# Editing a helical minibinder against a Nitrospira nucleotidyltransferase domain

The site on this target, a nucleotidyltransferase domain-containing protein from Nitrospira sp., poses a problem of mixed chemistry. Its mostly helical surface sets tryptophan, methionine, tyrosine and alanine among arginines and glutamates, so a binder must cover nonpolar groups while accommodating the charges beside them.

Target sequence: MKDEKLESAVTYLKQTVPGLLVVYRFGSEAQGTATPGSDIDLAVLAQNRLAPNTLVELQQRLATMLHRDVDLIDLRAISTVMQMQVLSTDDCLFSGDDRAREWFEMVVYASYARLNEERSGILDDVRTRGSVYAG

Starting binder, 83 residues: MSKKLKKLAELFAKAIDKLEKAKSEKEAKKVVKKFFDEVRKAKVTASQFEMLKEGLLEIIKNIGNETGYKFFDDVYDFVEKIN

All structures and binding outcomes here are computed predictions, and none comes from an assay.

Initially, binder helix 1 lies along the target from Glu102 to Glu117, and its Asp17 and Glu20 form salt bridges with target Arg114. From helix 3, Met51 rests against target Glu102 and Trp103, and Leu52 against target Met106. Each round is compared with the parent sequence, the best design up to that point.

## 1. Leu5Tyr/Ile59Tyr

Leu5Tyr/Ile59Tyr seems to diminish predicted affinity and is not kept. Binder Leu5 packs against target Glu102 and Met106, whereas tyrosine adds a hydrogen bond to Glu102 but leaves Met106. Binder position 59, previously without a stable contact, only grazes target Trp103 and Val107, while binder Lys6 and Glu10 lose target Tyr109. The lost packing may outweigh the new bond, although this round cannot separate the edits.

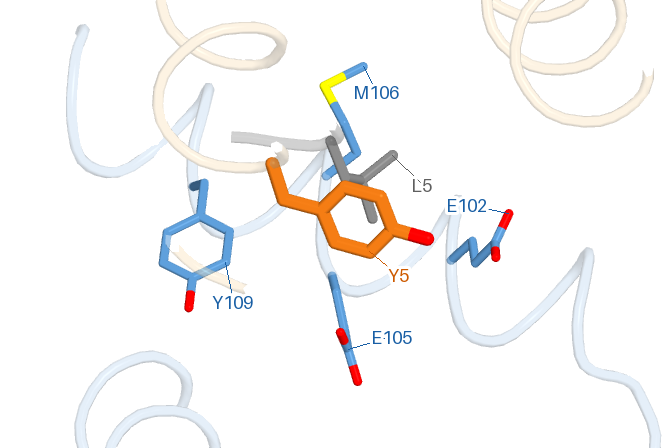
Leu5Tyr, with the old side chain in gray, the new one in orange, and target Glu102, Glu105, Met106 and Tyr109 in blue. Each close-up shows one of several predicted models, with close polar atoms joined by dashes; the description keeps to bonds found in a majority of the models.

## 2. Ala13Gly/Met51Leu

Ala13Gly/Met51Leu, applied to this binder, yields a looser predicted complex, so the parent sequence stands. Binder Ala13 sits against target Ala110 and Arg114, which glycine scarcely reaches, while Leu51 retains methionine's contacts with target Glu102 and Trp103. Binder Leu5 loses its packing, and binder Glu10 gains target Ala113 but loses its hydrogen bond to Tyr109. Helix 1 may be seated less well, but neither edit alone can be blamed.

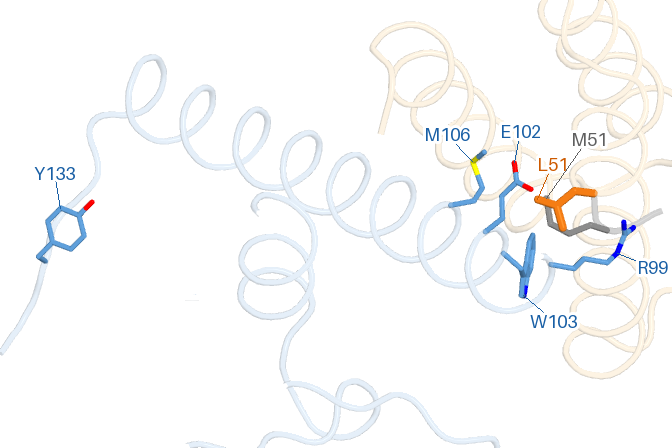
Met51Leu with target Arg99, Glu102, Trp103 and Met106.

## 3. Ala9Gly/Met51Leu

For the Ala9Gly/Met51Leu variant, modelled binding probably improves, and both edits enter the parent sequence. Binder Gly9 only brushes target Met106 and Tyr109, where alanine packs. Binder Leu51 keeps target Trp103 and exchanges Glu102 for Arg99 and Met106. Binder Leu5 takes over target Glu105 and Tyr109 from binder Met1, and binder Leu8 reaches target Met106, although the hydrogen bond to Tyr109 again disappears. Removing a methyl group may let the neighboring leucines settle closer.

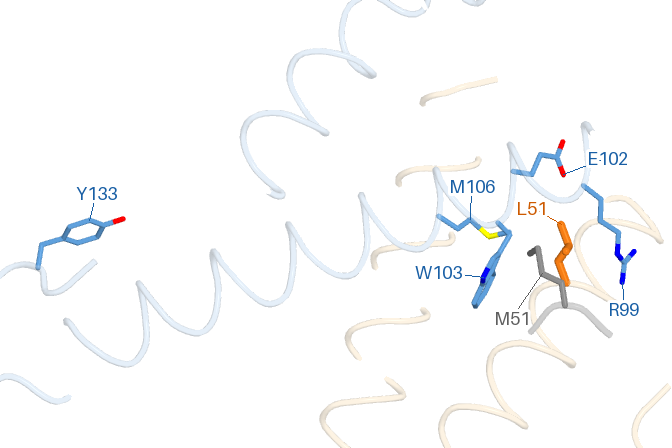
Met51Leu beside target Arg99, Glu102, Trp103 and Met106.

## 4. Ser2Met/Gly9Val

Per the model, Ser2Met/Gly9Val probably impairs recognition of the target severely, and the pair is dropped. In the parent sequence, Ser2 lightly touches target Asp90 and Tyr109, and Gly9 faces target Met106, Tyr109 and Ala110. The variant cannot be placed reliably. Branched valine plausibly crowds the target helix, though the methionine may also contribute.

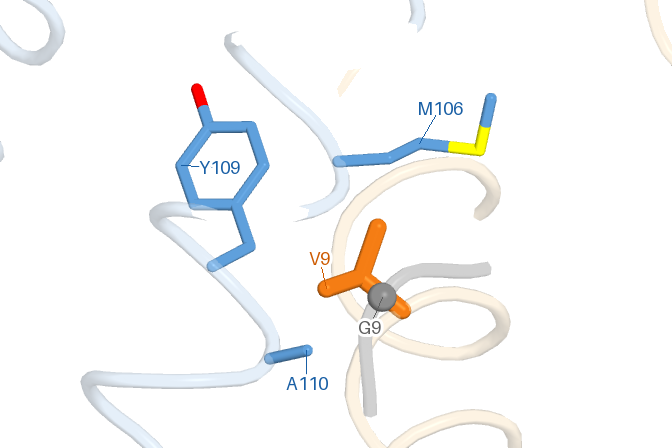
Gly9Val, with the variant superimposed on the parent's pose, near target Met106, Tyr109 and Ala110.

## 5. Leu8Phe

Leu8Phe is expected to weaken binding, so leucine stays. Either side chain contacts target Met106, but with phenylalanine present, binder Leu51 loses target Arg99. The rigid ring finds no new partner and may disturb how the helices sit.

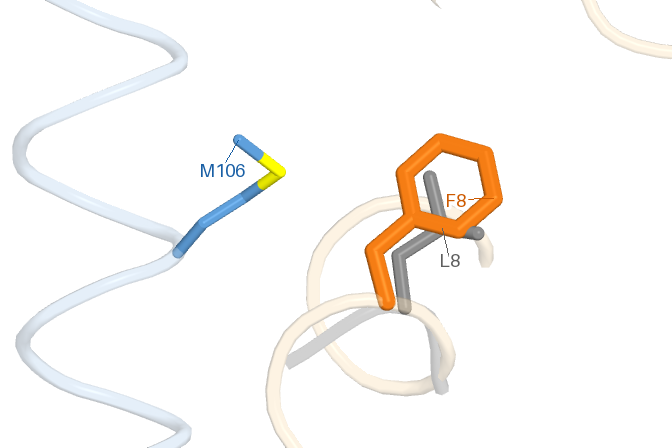
Leu8Phe next to target Met106.

## 6. Ala13Gly

When Ala13Gly is introduced, the computed complex is tighter, and the edit is carried forward. Packing against target Ala110 and Arg114 fades to a light touch, while binder Asp17 now packs against that arginine. Glycine may allow the charged partners a closer approach. The same edit belongs to the unfavorable pair in round 2, where the binder still has Ala9, so its benefit may depend on Gly9, one helical turn away.

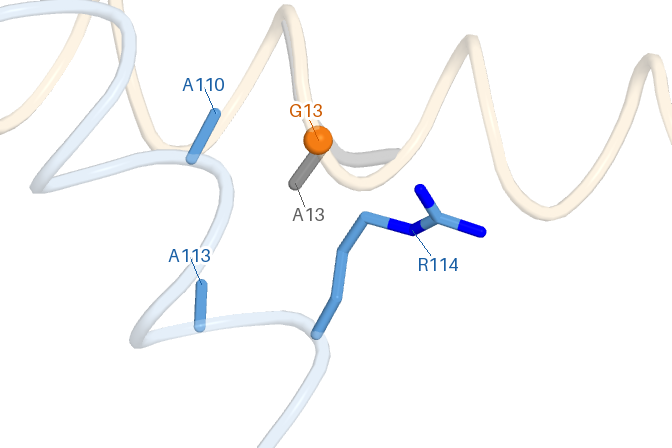
Ala13Gly with target Ala110, Ala113 and Arg114.

## 7. Glu10Val/Leu51Val

Glu10Val/Leu51Val seems to diminish predicted affinity greatly and is discarded. Binder position 10 still meets target Ala113, but the shorter Val51 holds only target Arg99 and Trp103, giving up Met106. Binder Leu8 also loses that methionine. Binder Ile16 moves from target Arg114 to Leu123, and binder Glu66 reaches target Ile122. This suggests a shifted pose that covers the nonpolar patch less well.

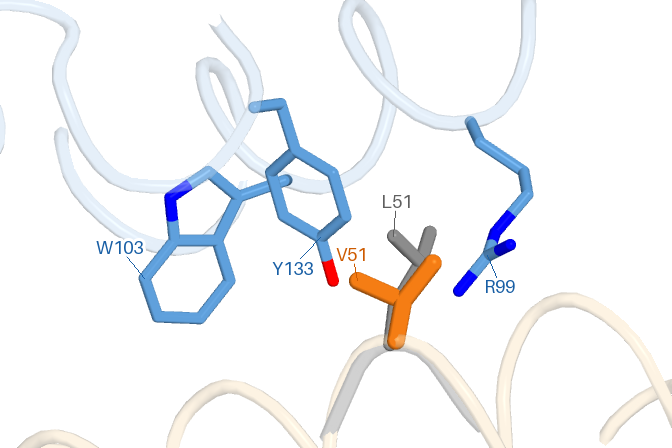
Leu51Val, with the parent superimposed on the new pose, near target Arg99, Trp103 and Tyr133.

## 8. Arg40Lys

Arg40Lys yields a binder predicted to be about equivalent to the parent sequence, which is retained. This helix 2 position keeps its positive charge and has no persistent target contact in either form. A hydrogen bond appears between binder Ser47 and target Arg99 without evident benefit.

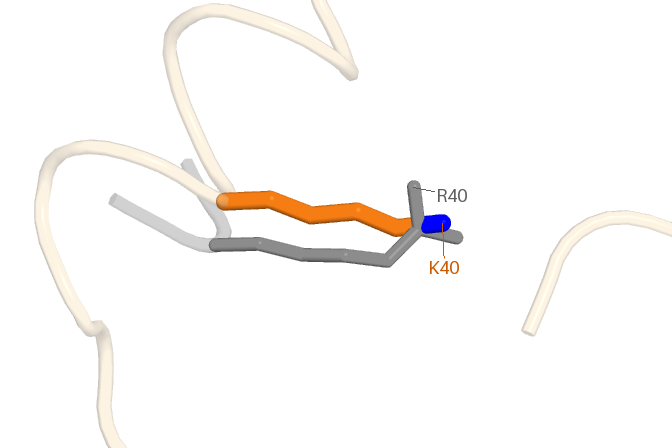
Arg40Lys, with no target residue near enough to be drawn.

## 9. Gln48Gly/Leu51Phe

For the Gln48Gly/Leu51Phe variant, modelled binding probably deteriorates sharply, and neither edit is kept. In the parent sequence, Gln48 skims target Glu102, and Leu51 fits among target Arg99, Trp103 and Met106. No dependable binding mode emerges for the variant. Phenylalanine may be too bulky for that space, and glycine may destabilize helix 3.

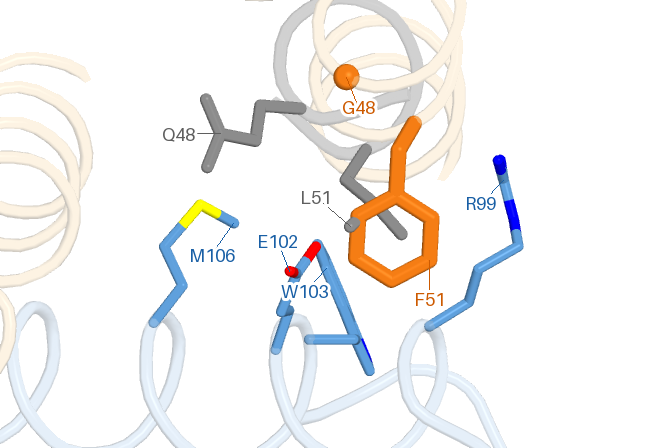
Gln48Gly/Leu51Phe with target Arg99, Glu102, Trp103 and Met106.

## 10. Leu5Phe

Per the model, Leu5Phe probably impairs recognition substantially, and the parent sequence is unchanged. The ring keeps leucine's contacts with target Glu102 and Met106 but loses Glu105. Target Met106 gains binder Phe12 while losing binder Leu8 and Leu51, and binder Met1 and Leu51 pick up target Glu102. The added bulk appears to rearrange the packing around the target methionine unfavorably.

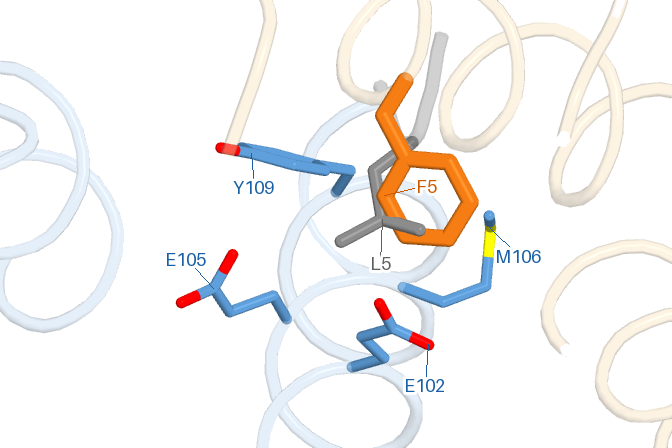
Leu5Phe with target Glu102, Glu105, Met106 and Tyr109.

## 11. Glu10Leu

Glu10Leu is expected to weaken binding and is not adopted. Both side chains lie against target Ala113, and nothing changes elsewhere, so the contacts do not explain the result.

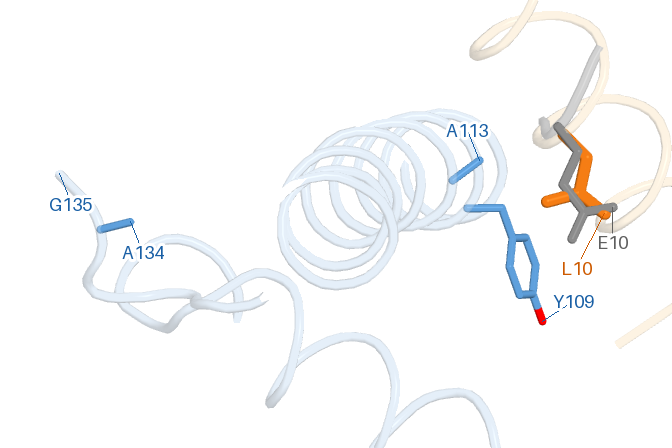
Glu10Leu with target Tyr109, Ala113, Ala134 and Gly135.

## 12. Leu8Phe/Leu51Asn

When Leu8Phe/Leu51Asn is introduced, the predicted complex is far weaker, and both leucines stay. Each contacts target Met106 in the parent sequence, whereas the variant's placement is uncertain. Asparagine would bring a polar amide against target Trp103 and Met106, probably adding to the cost seen for Leu8Phe alone.

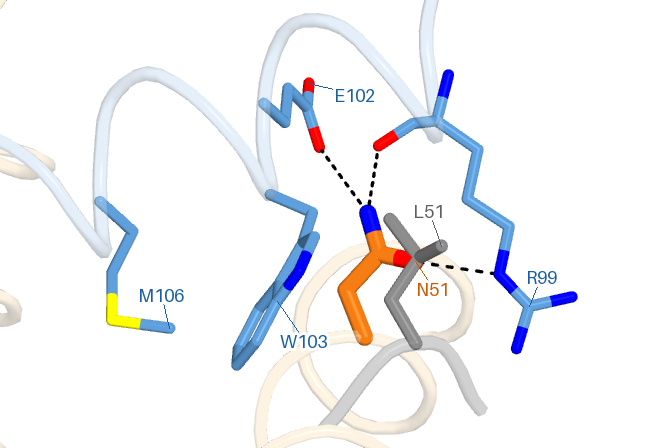
Leu51Asn with target Arg99, Glu102, Trp103 and Met106.

## 13. Leu5Tyr/Lys6Trp

Leu5Tyr/Lys6Trp seems to diminish computed affinity steeply and is set aside. Before editing, binder Leu5 meets target Glu102, Glu105 and Met106, and binder Lys6 lies against target Tyr109. The variant has no trustworthy pose, perhaps because adjacent large aromatics keep helix 1 from lying flat.

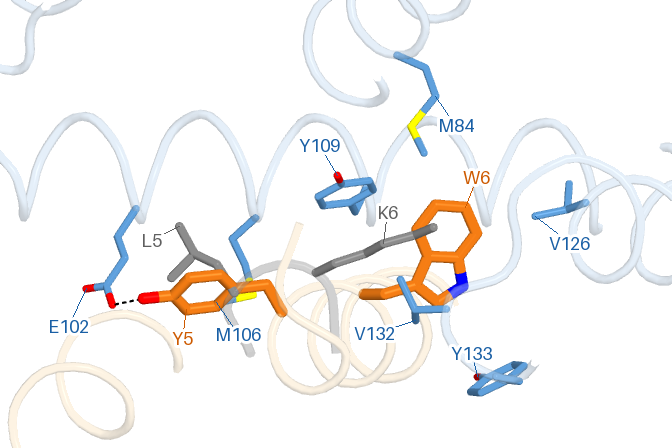
Leu5Tyr/Lys6Trp with target residues including Glu102, Met106, Tyr109 and Tyr133.

## 14. Val44Ala

Val44Ala, applied to this binder, yields tighter predicted binding and joins the parent sequence. Neither residue at this loop position makes a lasting target contact, so the interface offers no explanation. An indirect effect on the placement of helix 3 is possible.

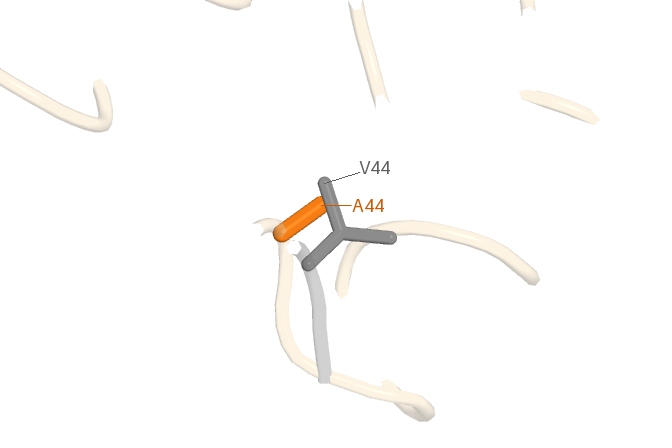
Val44Ala, with no target residue close enough to appear.

## 15. Leu51Met

For the Leu51Met variant, modelled binding probably persists about unchanged, and the parent sequence keeps leucine. Both flexible, nonpolar side chains contact target Arg99, Trp103 and Met106. This neutral reversion hints that Ala9Gly matters more to the gain in round 3, although the background now differs.

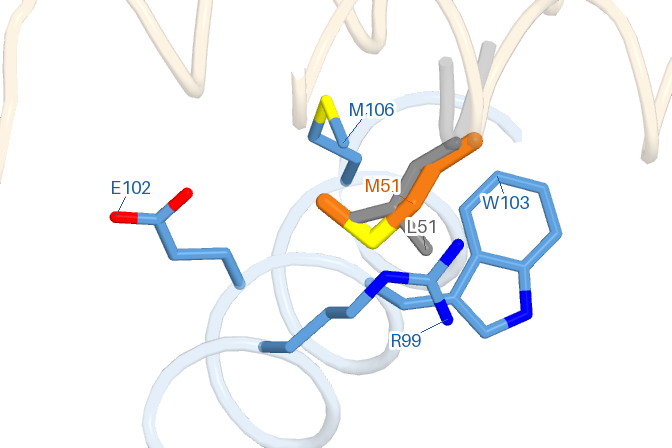
Leu51Met with target Arg99, Glu102, Trp103 and Met106.

## 16. Leu5Tyr

Per the model, Leu5Tyr probably impairs recognition strongly, and it is not kept. As in round 1, tyrosine hydrogen-bonds to target Glu102 and gives up Met106. Binder Met1 also loses target Asp90, while binder Gln48 gains target Met106 and binder Leu51 gains target Glu102. With the edit isolated, the polar bond appears to be a poor substitute for leucine's nonpolar fit.

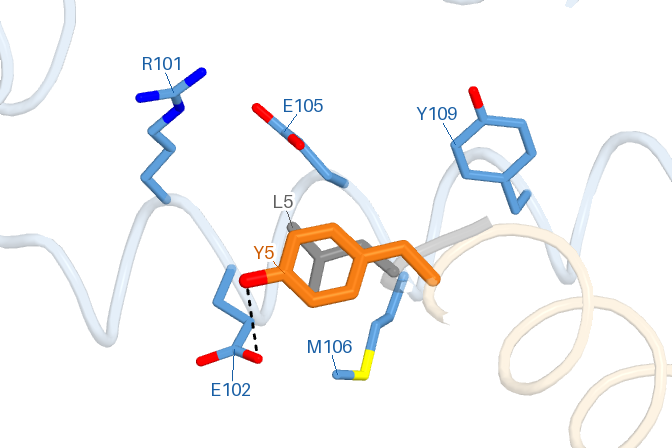
Leu5Tyr with target Arg101, Glu102, Glu105, Met106 and Tyr109.

## The resulting design

The best design comes from round 14 and carries Ala9Gly/Ala13Gly/Val44Ala/Met51Leu. It is predicted to bind far better than the starting binder, with a confidently modelled interface.

Final sequence: MSKKLKKLGELFGKAIDKLEKAKSEKEAKKVVKKFFDEVRKAKATASQFELLKEGLLEIIKNIGNETGYKFFDDVYDFVEKIN

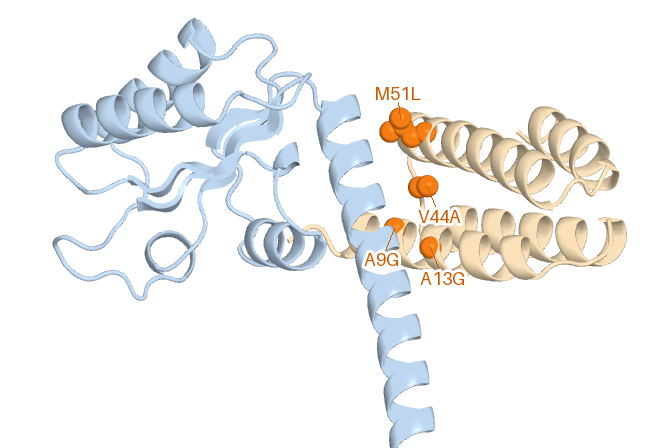
The whole final complex, with the target in pale blue, the binder in pale orange, and side chains that differ from the start as orange spheres.

## What the target wants from a binder

The predictions favor a close nonpolar fit around target Met106 and Trp103, supplied by binder Leu5, Leu8, Phe12, Leu51 and Leu52. Positions 5 and 8 prefer leucine to the aromatics tried, and position 51 accepts leucine or methionine. Glycines at binder positions 9 and 13 are favored together, probably because they let the helices approach closely. Alanine is preferred to valine at loop position 44.

Polar contacts flank this core. Binder Asp17 and Glu20 pair with target Arg114, binder Glu54 pairs with target Arg99, and binder Gln48 hydrogen-bonds to target Glu102.

The predictions argue against aromatic bulk at binder positions 5 and 8, leucine in place of Glu10, and trading packing on target Met106 for a hydrogen bond. Valine at binder position 9 and valine, phenylalanine or asparagine at 51 also look unfavorable, although each appears only alongside another edit.